# Antibody mutations against a DUF960 domain-containing protein

The target was a DUF960 domain-containing protein from Eubacteriales. Its binding site spanned strands, loops and helical residues, and combined several tyrosines with acidic and basic side chains.

Target sequence: MKKIERYMTRGIQADVPMEIQLFLWELQTGIRKSNKEIDYLQVYDLIIEEGQQKIRHTSEEPEYEKEYVIQVEEPMTAKIYIIEDDYGDKLVETMLLAEEY

Starting antibody Fv: VH: QVQLVQSGAEVKKPGESLKISCKGSGYSSSNYEIGWVRQKPGKGLEWVGIIMIRMGLARYSPSFQGLVTFSADKSSSTAYLQWSSLQASDTAIYYCARISRVGDGERFSVWGQGTTVTVSS VL: QSVLTQPPSASGTPGQRVTISCSGGSSNIGISGVNWYQQLPATAPKLLIYNNNQRPSGVSDRFSGSKSGTSASLAISGLQSVDEADYFCAAYDSSGKGTLFGGGTKLTVL

The predicted pose of the binder on its target:
């Protein structure tokens, strides 16, 4: 399979705690391992519930939805995308805030 | 292999409306972003904006905000650029291009052949 | 004037190495990858270099790119007459301007 390179925007680096960044990358890795082809757009809705981080992971093709609740030091509210691009010799995944789109 | 084919040249008068198209083929599920770039005669490239065909989300250059409208037809993999009232200063070649990302960067990886728009009395 | 500044022209003779500069700022080149586009006469632009120094498949290794601080450079080694074209740098600007293109550099060979 093609090599995957992963990047984050400055907004992710500045505003999203490392624990959350790592968890989202683990989710991305997980869905890619389970499927040979995944949607180029993966959507992560982050919300704070009772002091905990709730994350709703969705995509359209193939259709996917799953929710997670995790304990993190700094819970946050955000909408985050991971966008895949095929560069021929590699795949590139970029994590960005929806507002940075 | 991704290809972008744009609609043919247009000759219009000031005040007329116009809608031009950019049809993609060879798309994979990971490739639904199209950028628009203007090039006036003898001038450089100007970013007009981008549209994510999947969600219909559009972002416009500040210079074009309110002057043009992007739209898309997901079923035909076609993006559209539209003016409600053309001006002579809109005379240019308009390119569409496939967008791909690397971190904060946006690259225009595959370009259409361009649509020449001429606006004159 | 373009926010990304390029010399309007450059020239060289076959076999020479030519560089084309691109100057920007901290909100664009300083934080984002720089791309370079080649536009041959009467044709659409073509991606030449992306993310500062990477070449798409099919682009000759005579083309290379670099970035330092808020400036970028495209180098063309072993100059050939077919390299005669307009060259544009581009970068994303985080201050709300979106993608910026430089004003372009017309390269003349001979």
């Amino acid at each position: 399979m093609k090599k995957i390179e992963r990047y984050m925007t400055r907004g992710i680096q500045a505003d999203v705690p490392m624990e959350i960044q790592l968890f989202l990358w683990e989710l991305q890795t997980g869905i890619r391992k389970s499927n040979k082809e995944i949607d180029y757009l993966q959507v992560y809705d982050l919300i704070i519930e009772e002091g905990q981080q709730k994350i709703r992971h969705t995509s359209e093709e193939p259709e996917y939805e799953k929710e997670y609740v995790i304990q993190v030091e700094e819970p946050m509210t955000a909408k985050i995308y991971i966008i895949e691009d095929d560069y021929g010799d590699k795949l590139v995944e970029t994590m960005l805030l929806a507002e940075e789109y | 292999q991704v290809q972008l084919v744009q609609s043919g040249a247009e000759v219009k008068k000031p005040g007329e409306s116009l809608k031009i198209s950019c049809k993609g083929s060879g798309y994979s599920s990971s490739n639904y972003e199209i950028g628009w770039v203007r090039q006036k005669p003898g001038k450089g490239l100007e970013w007009v904006g981008i549209i994510m065909i999947r969600m219909g989300l559009a972002r416009y250059s500040p210079s074009f905000q309110g002057l043009v409208t992007f739209s898309a037809d997901k079923s035909s993999s076609t993006a559209y650029l539209q003016w409600s009232s053309l001006q002579a200063s809109d005379t240019a070649i308009y390119y569409c291009a496939r967008i791909s990302r690397v971190g904060d960067g946006e690259r225009f990886s595959v370009w259409g052949q361009g649509t020449t728009v001429t606006v004159s009395s | 004037q373009s926010v990304l500044t390029q010399p309007p022209s450059a020239s060289g003779t076959p076999g020479q190495r030519v560089t084309i500069s691109c100057s920007g700022g901290s909100s664009n080149i300083g934080i984002s990858g720089v791309n370079w586009y080649q536009q041959l006469p009467a044709t659409a632009p073509k991606l030449l270099i992306y993310n500062n120094n990477q070449r798409p498949s099919g682009v000759s290794d005579r083309f290379s790119g670099s970035k330092s601080g808020t400036s970028a450079s495209l180098a063309i080694s072993g100059l050939q007459s077919v390299d005669e074209a307009d060259y544009f740098c581009a970068a994303y600007d985080s201050s709300g301007k979106g993608t910026l293109f430089g004003g372009g550099t017309k390269l003349t060979v001979l």

All structures and binding outcomes here were predicted by computation, and none came from an experiment. Antibody residues are marked HC (heavy chain) or LC (light chain) and numbered sequentially along each chain. Each candidate was built from the running best and compared with it.

## Glutamine at HC 102

The first candidate had glutamine in place of HC Val102, a CDR-H3 residue lying against target Tyr7, Tyr87 and Val92. The modelled interface was essentially unchanged, and the starting design remained the running best. Glutamine kept the contacts with Tyr7 and Val92 but not Tyr87, suggesting that the position tolerated a longer, polar side chain.

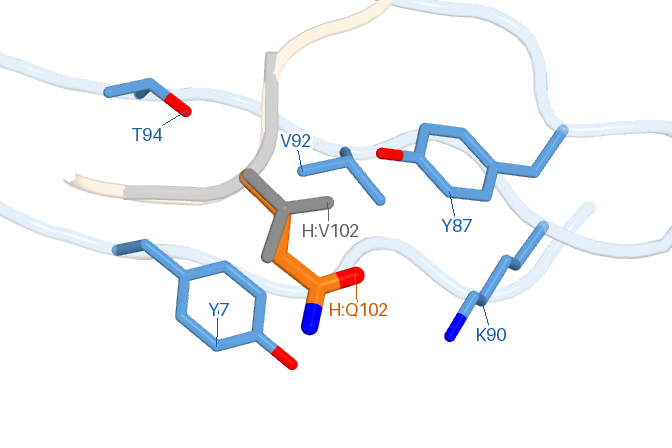
Glutamine (orange) in place of HC Val102 (gray), with target residues including Tyr7, Tyr87 and Val92 in blue. Dashes in these pictures mark polar contacts in a single prediction; the discussion ignores those that don't recur across predictions.

## Leucine at HC 55, methionine at HC 100 and glutamine at HC 102

This candidate combined leucine in place of HC Met55, methionine in place of HC Ser100 and glutamine in place of HC Val102. Met55 had contacted target Leu41, Ser100 target Asp85 and Tyr87, and Val102 the same three residues as before. The modelled interface improved, and all three mutations were carried forward.

Leucine reached target Tyr81 as well as Leu41, methionine kept serine's partners, and glutamine behaved as before. Since glutamine alone had been neutral, better hydrophobic packing at one or both of the other positions was a plausible cause.

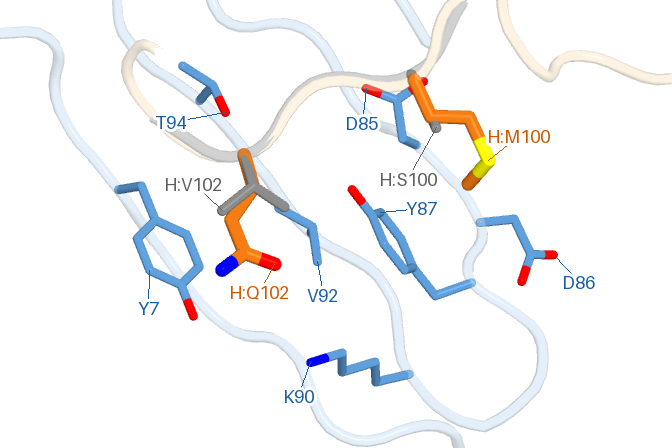
Glutamine in place of HC Val102 and methionine in place of HC Ser100, with target Tyr7, Asp85, Tyr87 and Val92.

## Leucine at HC 99, asparagine at HC 103 and glutamate at LC 94

Next came leucine in place of HC Ile99, asparagine in place of HC Gly103 and glutamate in place of LC Ser94. The glycine backbone had hydrogen-bonded to target Thr94, while Ile99 and Ser94 had only grazed target Asp85 and Arg10, respectively. The modelled interface deteriorated sharply, and the mutations were dropped. The antibody could not be placed reliably, so no contacts explained the result. The loop may have needed glycine's small size, but that mutation was not isolated.

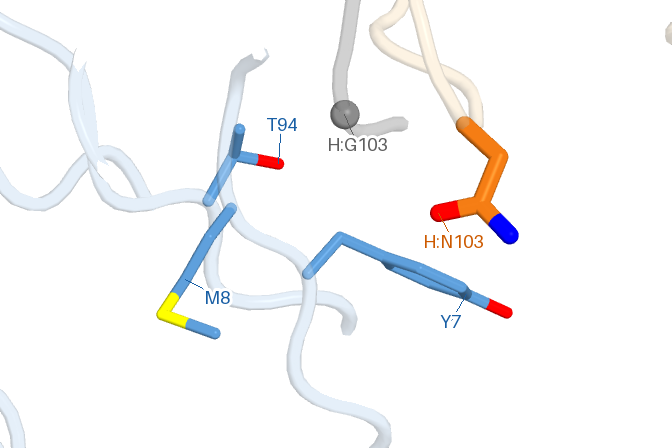
Asparagine in place of HC Gly103, with target Tyr7, Met8 and Thr94.

## Tryptophan at LC 50

Tryptophan was tried in place of LC Tyr50, a framework residue resting against target Tyr87. The modelled interface deteriorated, so tyrosine stayed. Tryptophan still met Tyr87, and the contacts gave no clear reason, although its larger ring may have fitted less well.

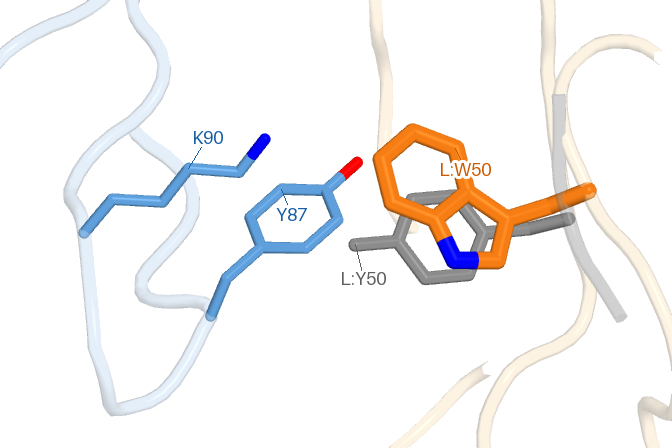
Tryptophan in place of LC Tyr50, with target Tyr87 and Lys90.

## Tyrosine at HC 59

This candidate carried tyrosine in place of HC Arg59, which lay against target Tyr101 from CDR-H2 and hydrogen-bonded to its backbone. A large deterioration of the modelled interface followed, and arginine was retained. No dependable binding geometry emerged. Because Tyr101 ended the target chain, a positive side chain may have suited its terminal carboxylate better than a neutral ring.

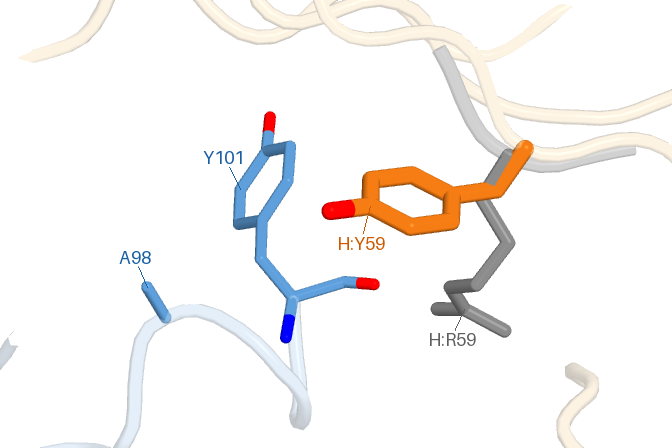
Tyrosine in place of HC Arg59, superimposed on the earlier design's pose, with target Ala98 and Tyr101.

## Isoleucine at HC 29, lysine at HC 54 and serine at HC 104

The mutations were isoleucine in place of HC Ser29, lysine in place of HC Arg54 and serine in place of HC Asp104. Ser29 had brushed target Tyr40, and Arg54 in CDR-H2 had formed salt bridges with target Asp39, Glu60 and Glu61. Asp104 had contacted target Thr9 and Arg10 and bonded to the latter's backbone, close to the like charge of target Glu100.

On balance the modelled interface held level, and the running best stood. Lysine bridged only Asp39 and Glu60, isoleucine found no lasting partner, and serine made only faint contacts. HC Arg107 also lost a hydrogen bond to target Tyr87. Reduced repulsion near Glu100 may have offset these losses.

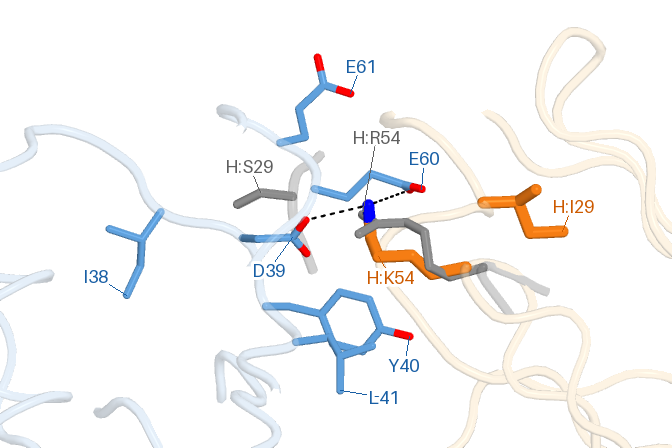
Lysine in place of HC Arg54 and isoleucine in place of HC Ser29, with target Asp39, Tyr40, Glu60 and Glu61.

## Arginine at HC 32

Arginine was introduced in place of HC Tyr32, a CDR-H1 residue in marginal contact with target Tyr40. This improved the modelled interface, and the candidate became the running best. Arginine settled against Tyr40 and engaged target Glu84 through a salt bridge and a hydrogen bond to its backbone, while HC Arg54 gained contact with target Leu41. A long, positive side chain probably suited this spot by running past the ring to reach the acidic strand.

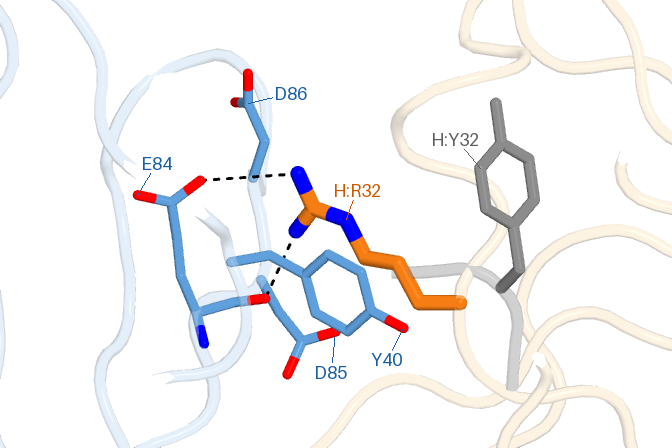
Arginine in place of HC Tyr32, with target Tyr40 and Glu84.

## Phenylalanine at LC 32

In CDR-L1, phenylalanine went in place of LC Ser32, which had no consistent target contact. The modelled interface improved, and the mutation was kept. The ring lay against target Arg10, probably burying more surface and perhaps forming a cation–π interaction, the attraction between a positive group and an aromatic face.

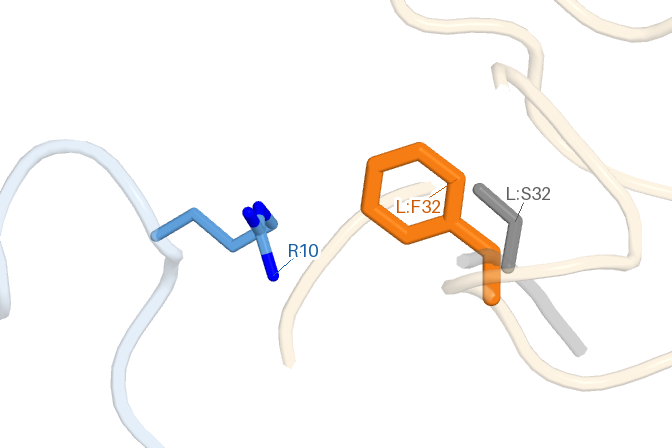
Phenylalanine in place of LC Ser32, with target Arg10.

## Lysine at HC 54, leucine at HC 56, valine at HC 99 and isoleucine at HC 107

This candidate had lysine in place of HC Arg54, leucine in place of HC Gly56, valine in place of HC Ile99 and isoleucine in place of HC Arg107. Arg54 had bridged the target's acidic cluster of Asp39, Glu60 and Glu61, while Gly56 had no regular partner. Ile99 had skimmed target Asp85, and Arg107 had rested on target Tyr87.

The modelled interface improved, and all four mutations entered the running best. Lysine kept the salt bridges, leucine made no lasting contact, and valine and isoleucine retained their predecessors' partners. HC Gln102 gained a hydrogen bond to target Lys90. That bond, or nonpolar packing on Tyr87, may have helped, but no single mutation could be credited.

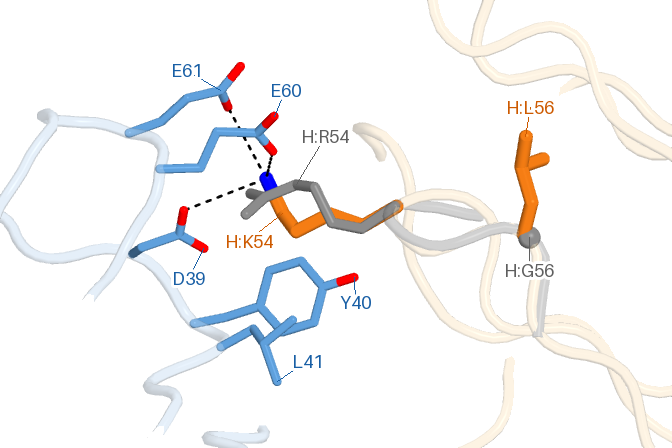
Lysine in place of HC Arg54 and leucine in place of HC Gly56, with target Asp39, Glu60 and Glu61.

## Threonine at HC 30, lysine at HC 32, arginine at HC 54 and glutamate at LC 54

Threonine in place of HC Ser30 was combined with lysine in place of HC Arg32, arginine in place of HC Lys54 and glutamate in place of LC Gln54. On the target, the old residues had respectively grazed Tyr40, engaged Tyr40 and Glu84, bridged the acidic cluster and hydrogen-bonded to Lys90.

The modelled interface deteriorated, and none was kept. LC Glu54 formed a salt bridge with Lys90, but HC Gln102 lost its bond there. HC Lys32 scarcely reached its partners, HC Arg54 missed Glu61, and HC Thr30 had no stable contact. Together these losses apparently outweighed the new charge pair.

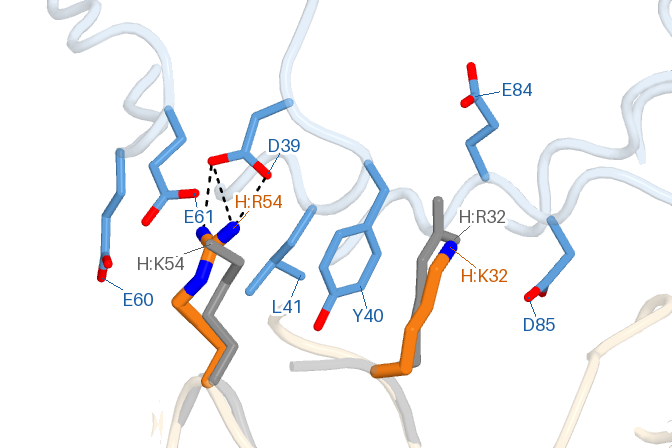
Arginine in place of HC Lys54 and lysine in place of HC Arg32, with target Asp39, Tyr40, Glu61 and Glu84.

## Isoleucine at HC 31, tyrosine at HC 52, alanine at HC 54 and asparagine at HC 101

The next candidate carried isoleucine in place of HC Asn31, tyrosine in place of HC Met52, alanine in place of HC Lys54 and asparagine in place of HC Arg101. Backbone hydrogen bonds had joined Asn31 to target Tyr40, Met52 to target Tyr101, and Arg101 to target Asp85 and Tyr87. Lys54 had held the acidic cluster.

The modelled interface deteriorated greatly, leaving the running best unchanged. Alanine formed no salt bridges, and the hydrogen bonds from HC 31, 52 and 102 disappeared. HC Asn101 kept the backbone bonds and met target Ile83, but neither it nor HC Ile50 lay against target Tyr101. Lost charge pairing and looser packing probably both contributed.

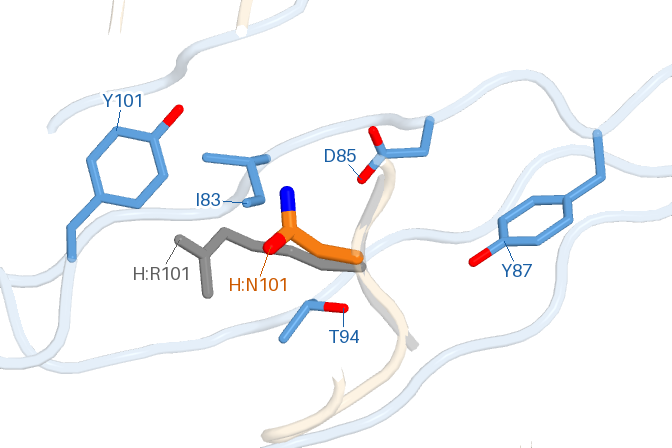
Asparagine in place of HC Arg101, with target Ile83, Asp85, Tyr87 and Tyr101.

## Serine at HC 32, methionine at HC 33 and isoleucine at HC 57

Serine went in place of HC Arg32, methionine in place of HC Glu33 and isoleucine in place of HC Leu57. Arg32 had engaged target Tyr40 and Glu84, Glu33 had hydrogen-bonded to target Tyr101, and Leu57 had contacted target Tyr81 and Tyr101.

The result was a severe deterioration of the modelled interface, and the candidate was set aside. Serine did not reach Glu84, methionine met Tyr101 without a hydrogen bond, and isoleucine only brushed both tyrosines. HC Ile50 and Met52 also lost interactions with Tyr101, and HC Lys54 lost its bridge to target Glu61. A new bond from HC Arg101 to the target Glu100 backbone evidently did not compensate.

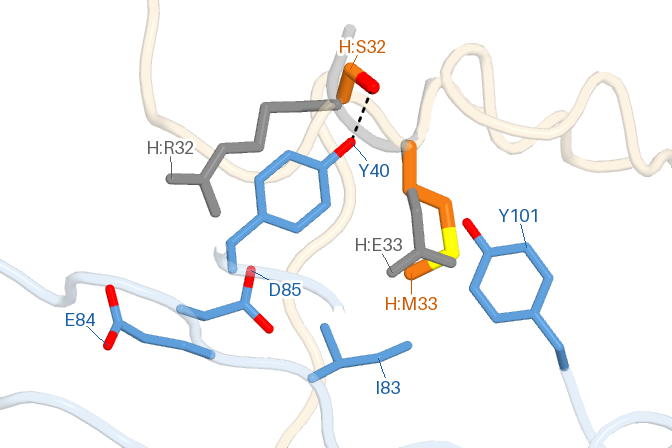
Serine in place of HC Arg32 and methionine in place of HC Glu33, with target Tyr40, Glu84 and Tyr101.

## Arginine at LC 50

Arginine was tried in place of LC Tyr50, which by now both contacted target Tyr87 and hydrogen-bonded to target Lys90. The modelled interface deteriorated markedly, and tyrosine remained. Arginine still met Tyr87, but neither it nor HC Gln102 bonded to Lys90, and changes farther away were mixed. A positive charge near that lysine was probably unfavorable, and the earlier tryptophan result suggested that tyrosine's shape mattered too.

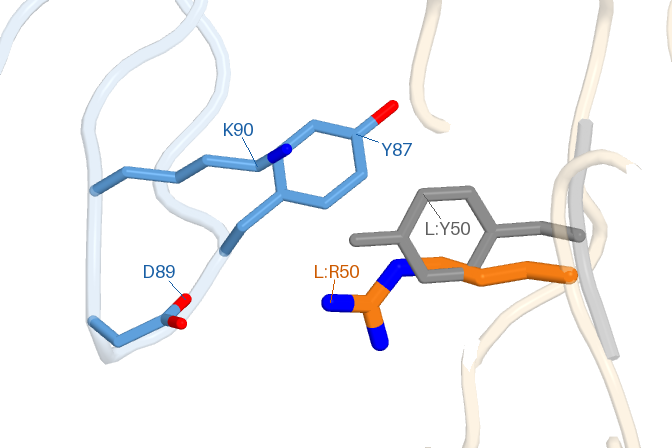
Arginine in place of LC Tyr50, with target Tyr87, Asp89 and Lys90.

## Phenylalanine at HC 54

This candidate had phenylalanine in place of HC Lys54, which bridged the acidic cluster and lay against target Tyr40 and Leu41. The modelled interface deteriorated steeply, so lysine was retained. The ring kept only the Tyr40 contact, and HC Asn31 lost its backbone bond to that residue. As a lone mutation, this gave the clearest indication that hydrophobic bulk could not replace positive charge here.

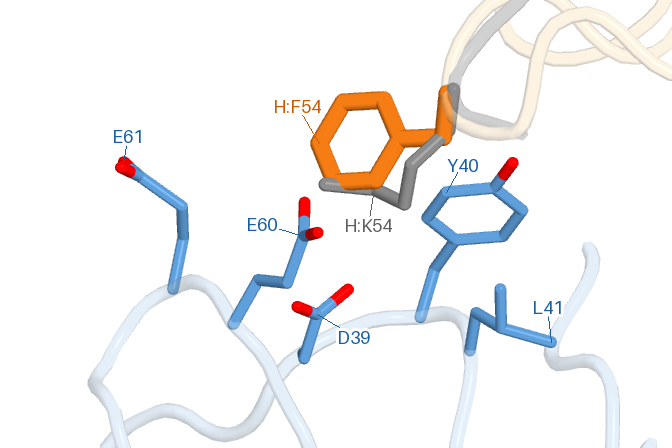
Phenylalanine in place of HC Lys54, with target Asp39, Tyr40, Glu60 and Glu61.

## Glycine at HC 54, methionine at HC 57 and glutamate at LC 50

Glycine in place of HC Lys54 accompanied methionine in place of HC Leu57 and glutamate in place of LC Tyr50. On the target, lysine had engaged the acidic cluster, leucine Tyr81 and Tyr101, and tyrosine Tyr87 and Lys90.

The modelled interface deteriorated heavily, and all three were discarded. Glycine offered only a backbone bond to target Tyr40, methionine lost Tyr81, and glutamate hardly reached Tyr87. HC Asn31, Arg32 and Gln102 also lost hydrogen bonds. The missing salt bridges were a likely cause, though inseparable from the other losses.

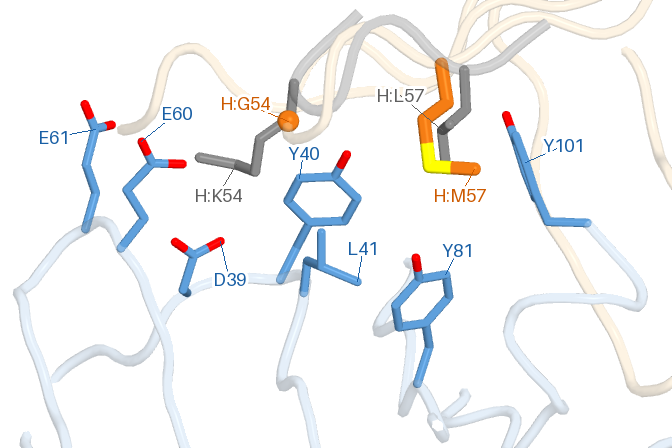
Glycine in place of HC Lys54 and methionine in place of HC Leu57, with target Asp39, Glu60, Tyr81 and Tyr101.

## Serine at HC 31, lysine at HC 32, arginine at HC 54 and valine at HC 102

The mutations were serine in place of HC Asn31, lysine in place of HC Arg32, arginine in place of HC Lys54 and valine in place of HC Gln102. The old residues had bonded, respectively, to the target's Tyr40, its Glu84 backbone, its acidic cluster, and its Tyr7 and Lys90.

With these the modelled interface deteriorated, and the running best stood. The exchanged basic residues kept their main interactions, but serine lost Tyr40, and valine contacted target Tyr7 and Val92 without hydrogen bonds. The lost polar contacts may have been responsible, although valine and glutamine had performed alike in the starting design.

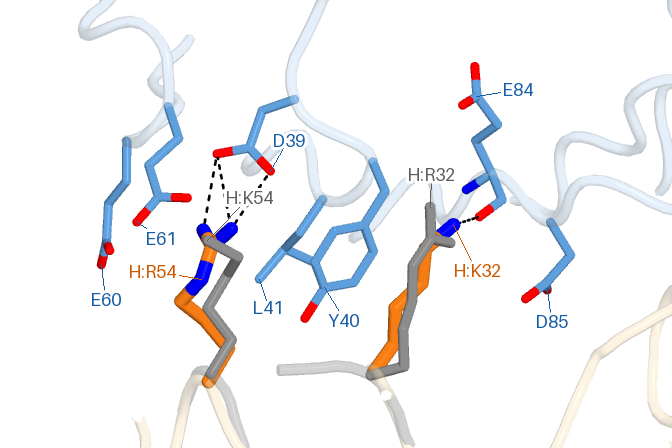
Arginine in place of HC Lys54 and lysine in place of HC Arg32, with target Tyr40, Glu60, Glu61 and Glu84.

## Tyrosine at HC 104

Tyrosine went in place of HC Asp104, which contacted target Thr9 and Arg10 and bonded to the Arg10 backbone near target Glu100. The modelled interface deteriorated sharply, and aspartate stayed. Tyrosine kept the packing but not the bond, and LC Phe32 lost contact with Arg10. Hydrogen bonds from HC Met52 and LC Tyr50 also vanished. Since serine had been tolerated in an earlier combination without that backbone bond, tyrosine's bulk was the likelier problem.

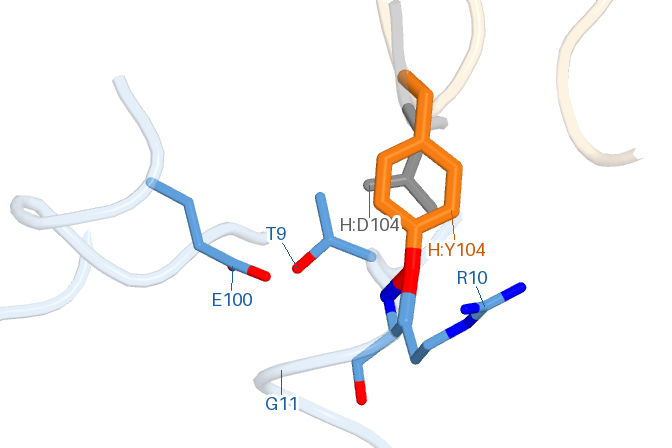
Tyrosine in place of HC Asp104, with target Thr9, Arg10 and Glu100.

## The resulting design

The best design overall came from the ninth candidate, and its modelled interface was confidently predicted and greatly improved over the start. Its new residues were HC Arg32, Lys54, Leu55, Leu56, Val99, Met100, Gln102 and Ile107, and LC Phe32.

Final sequence: VH: QVQLVQSGAEVKKPGESLKISCKGSGYSSSNREIGWVRQKPGKGLEWVGIIMIKLLLARYSPSFQGLVTFSADKSSSTAYLQWSSLQASDTAIYYCARVMRQGDGEIFSVWGQGTTVTVSS VL: QSVLTQPPSASGTPGQRVTISCSGGSSNIGIFGVNWYQQLPATAPKLLIYNNNQRPSGVSDRFSGSKSGTSASLAISGLQSVDEADYFCAAYDSSGKGTLFGGGTKLTVL

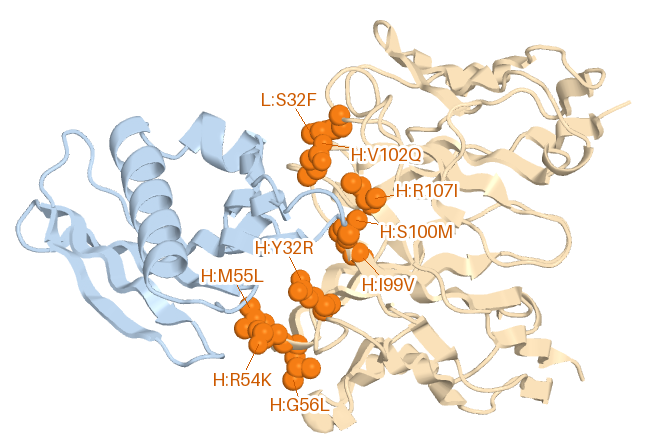
The final complex, with the target in pale blue, the antibody in pale orange and side chains that differ from the start as orange spheres.

## What the predictions favored

The predictions favored positive side chains facing the target's acidic residues: lysine or arginine at HC 54 for Asp39, Glu60 and Glu61, supported by HC Lys74, and arginine at HC 32 for Glu84 and nearby Tyr40. Target Tyr101 was best enclosed by hydrogen-bonding HC Glu33 and hydrophobic HC Ile50, Met52 and Leu57, with HC Arg59 retained and HC Leu55 covering target Leu41 and Tyr81.

In CDR-H3, the favored design used the backbones of HC Arg101 and Gly103 to bond to target Asp85, Tyr87 and Thr94. Nonpolar HC Met100 and Ile107 joined LC Tyr50 against Tyr87, while neutral polar groups on LC Tyr50, LC Gln54 and HC Gln102 met target Lys90. An aromatic ring at LC 32 suited target Arg10.

The predictions disfavored removing the charge at HC 54, replacing LC Tyr50, and placing tyrosine at HC 59 or HC 104. Enlarging HC Gly103 and shortening HC Arg32 also appeared risky, although both were tried only alongside other mutations.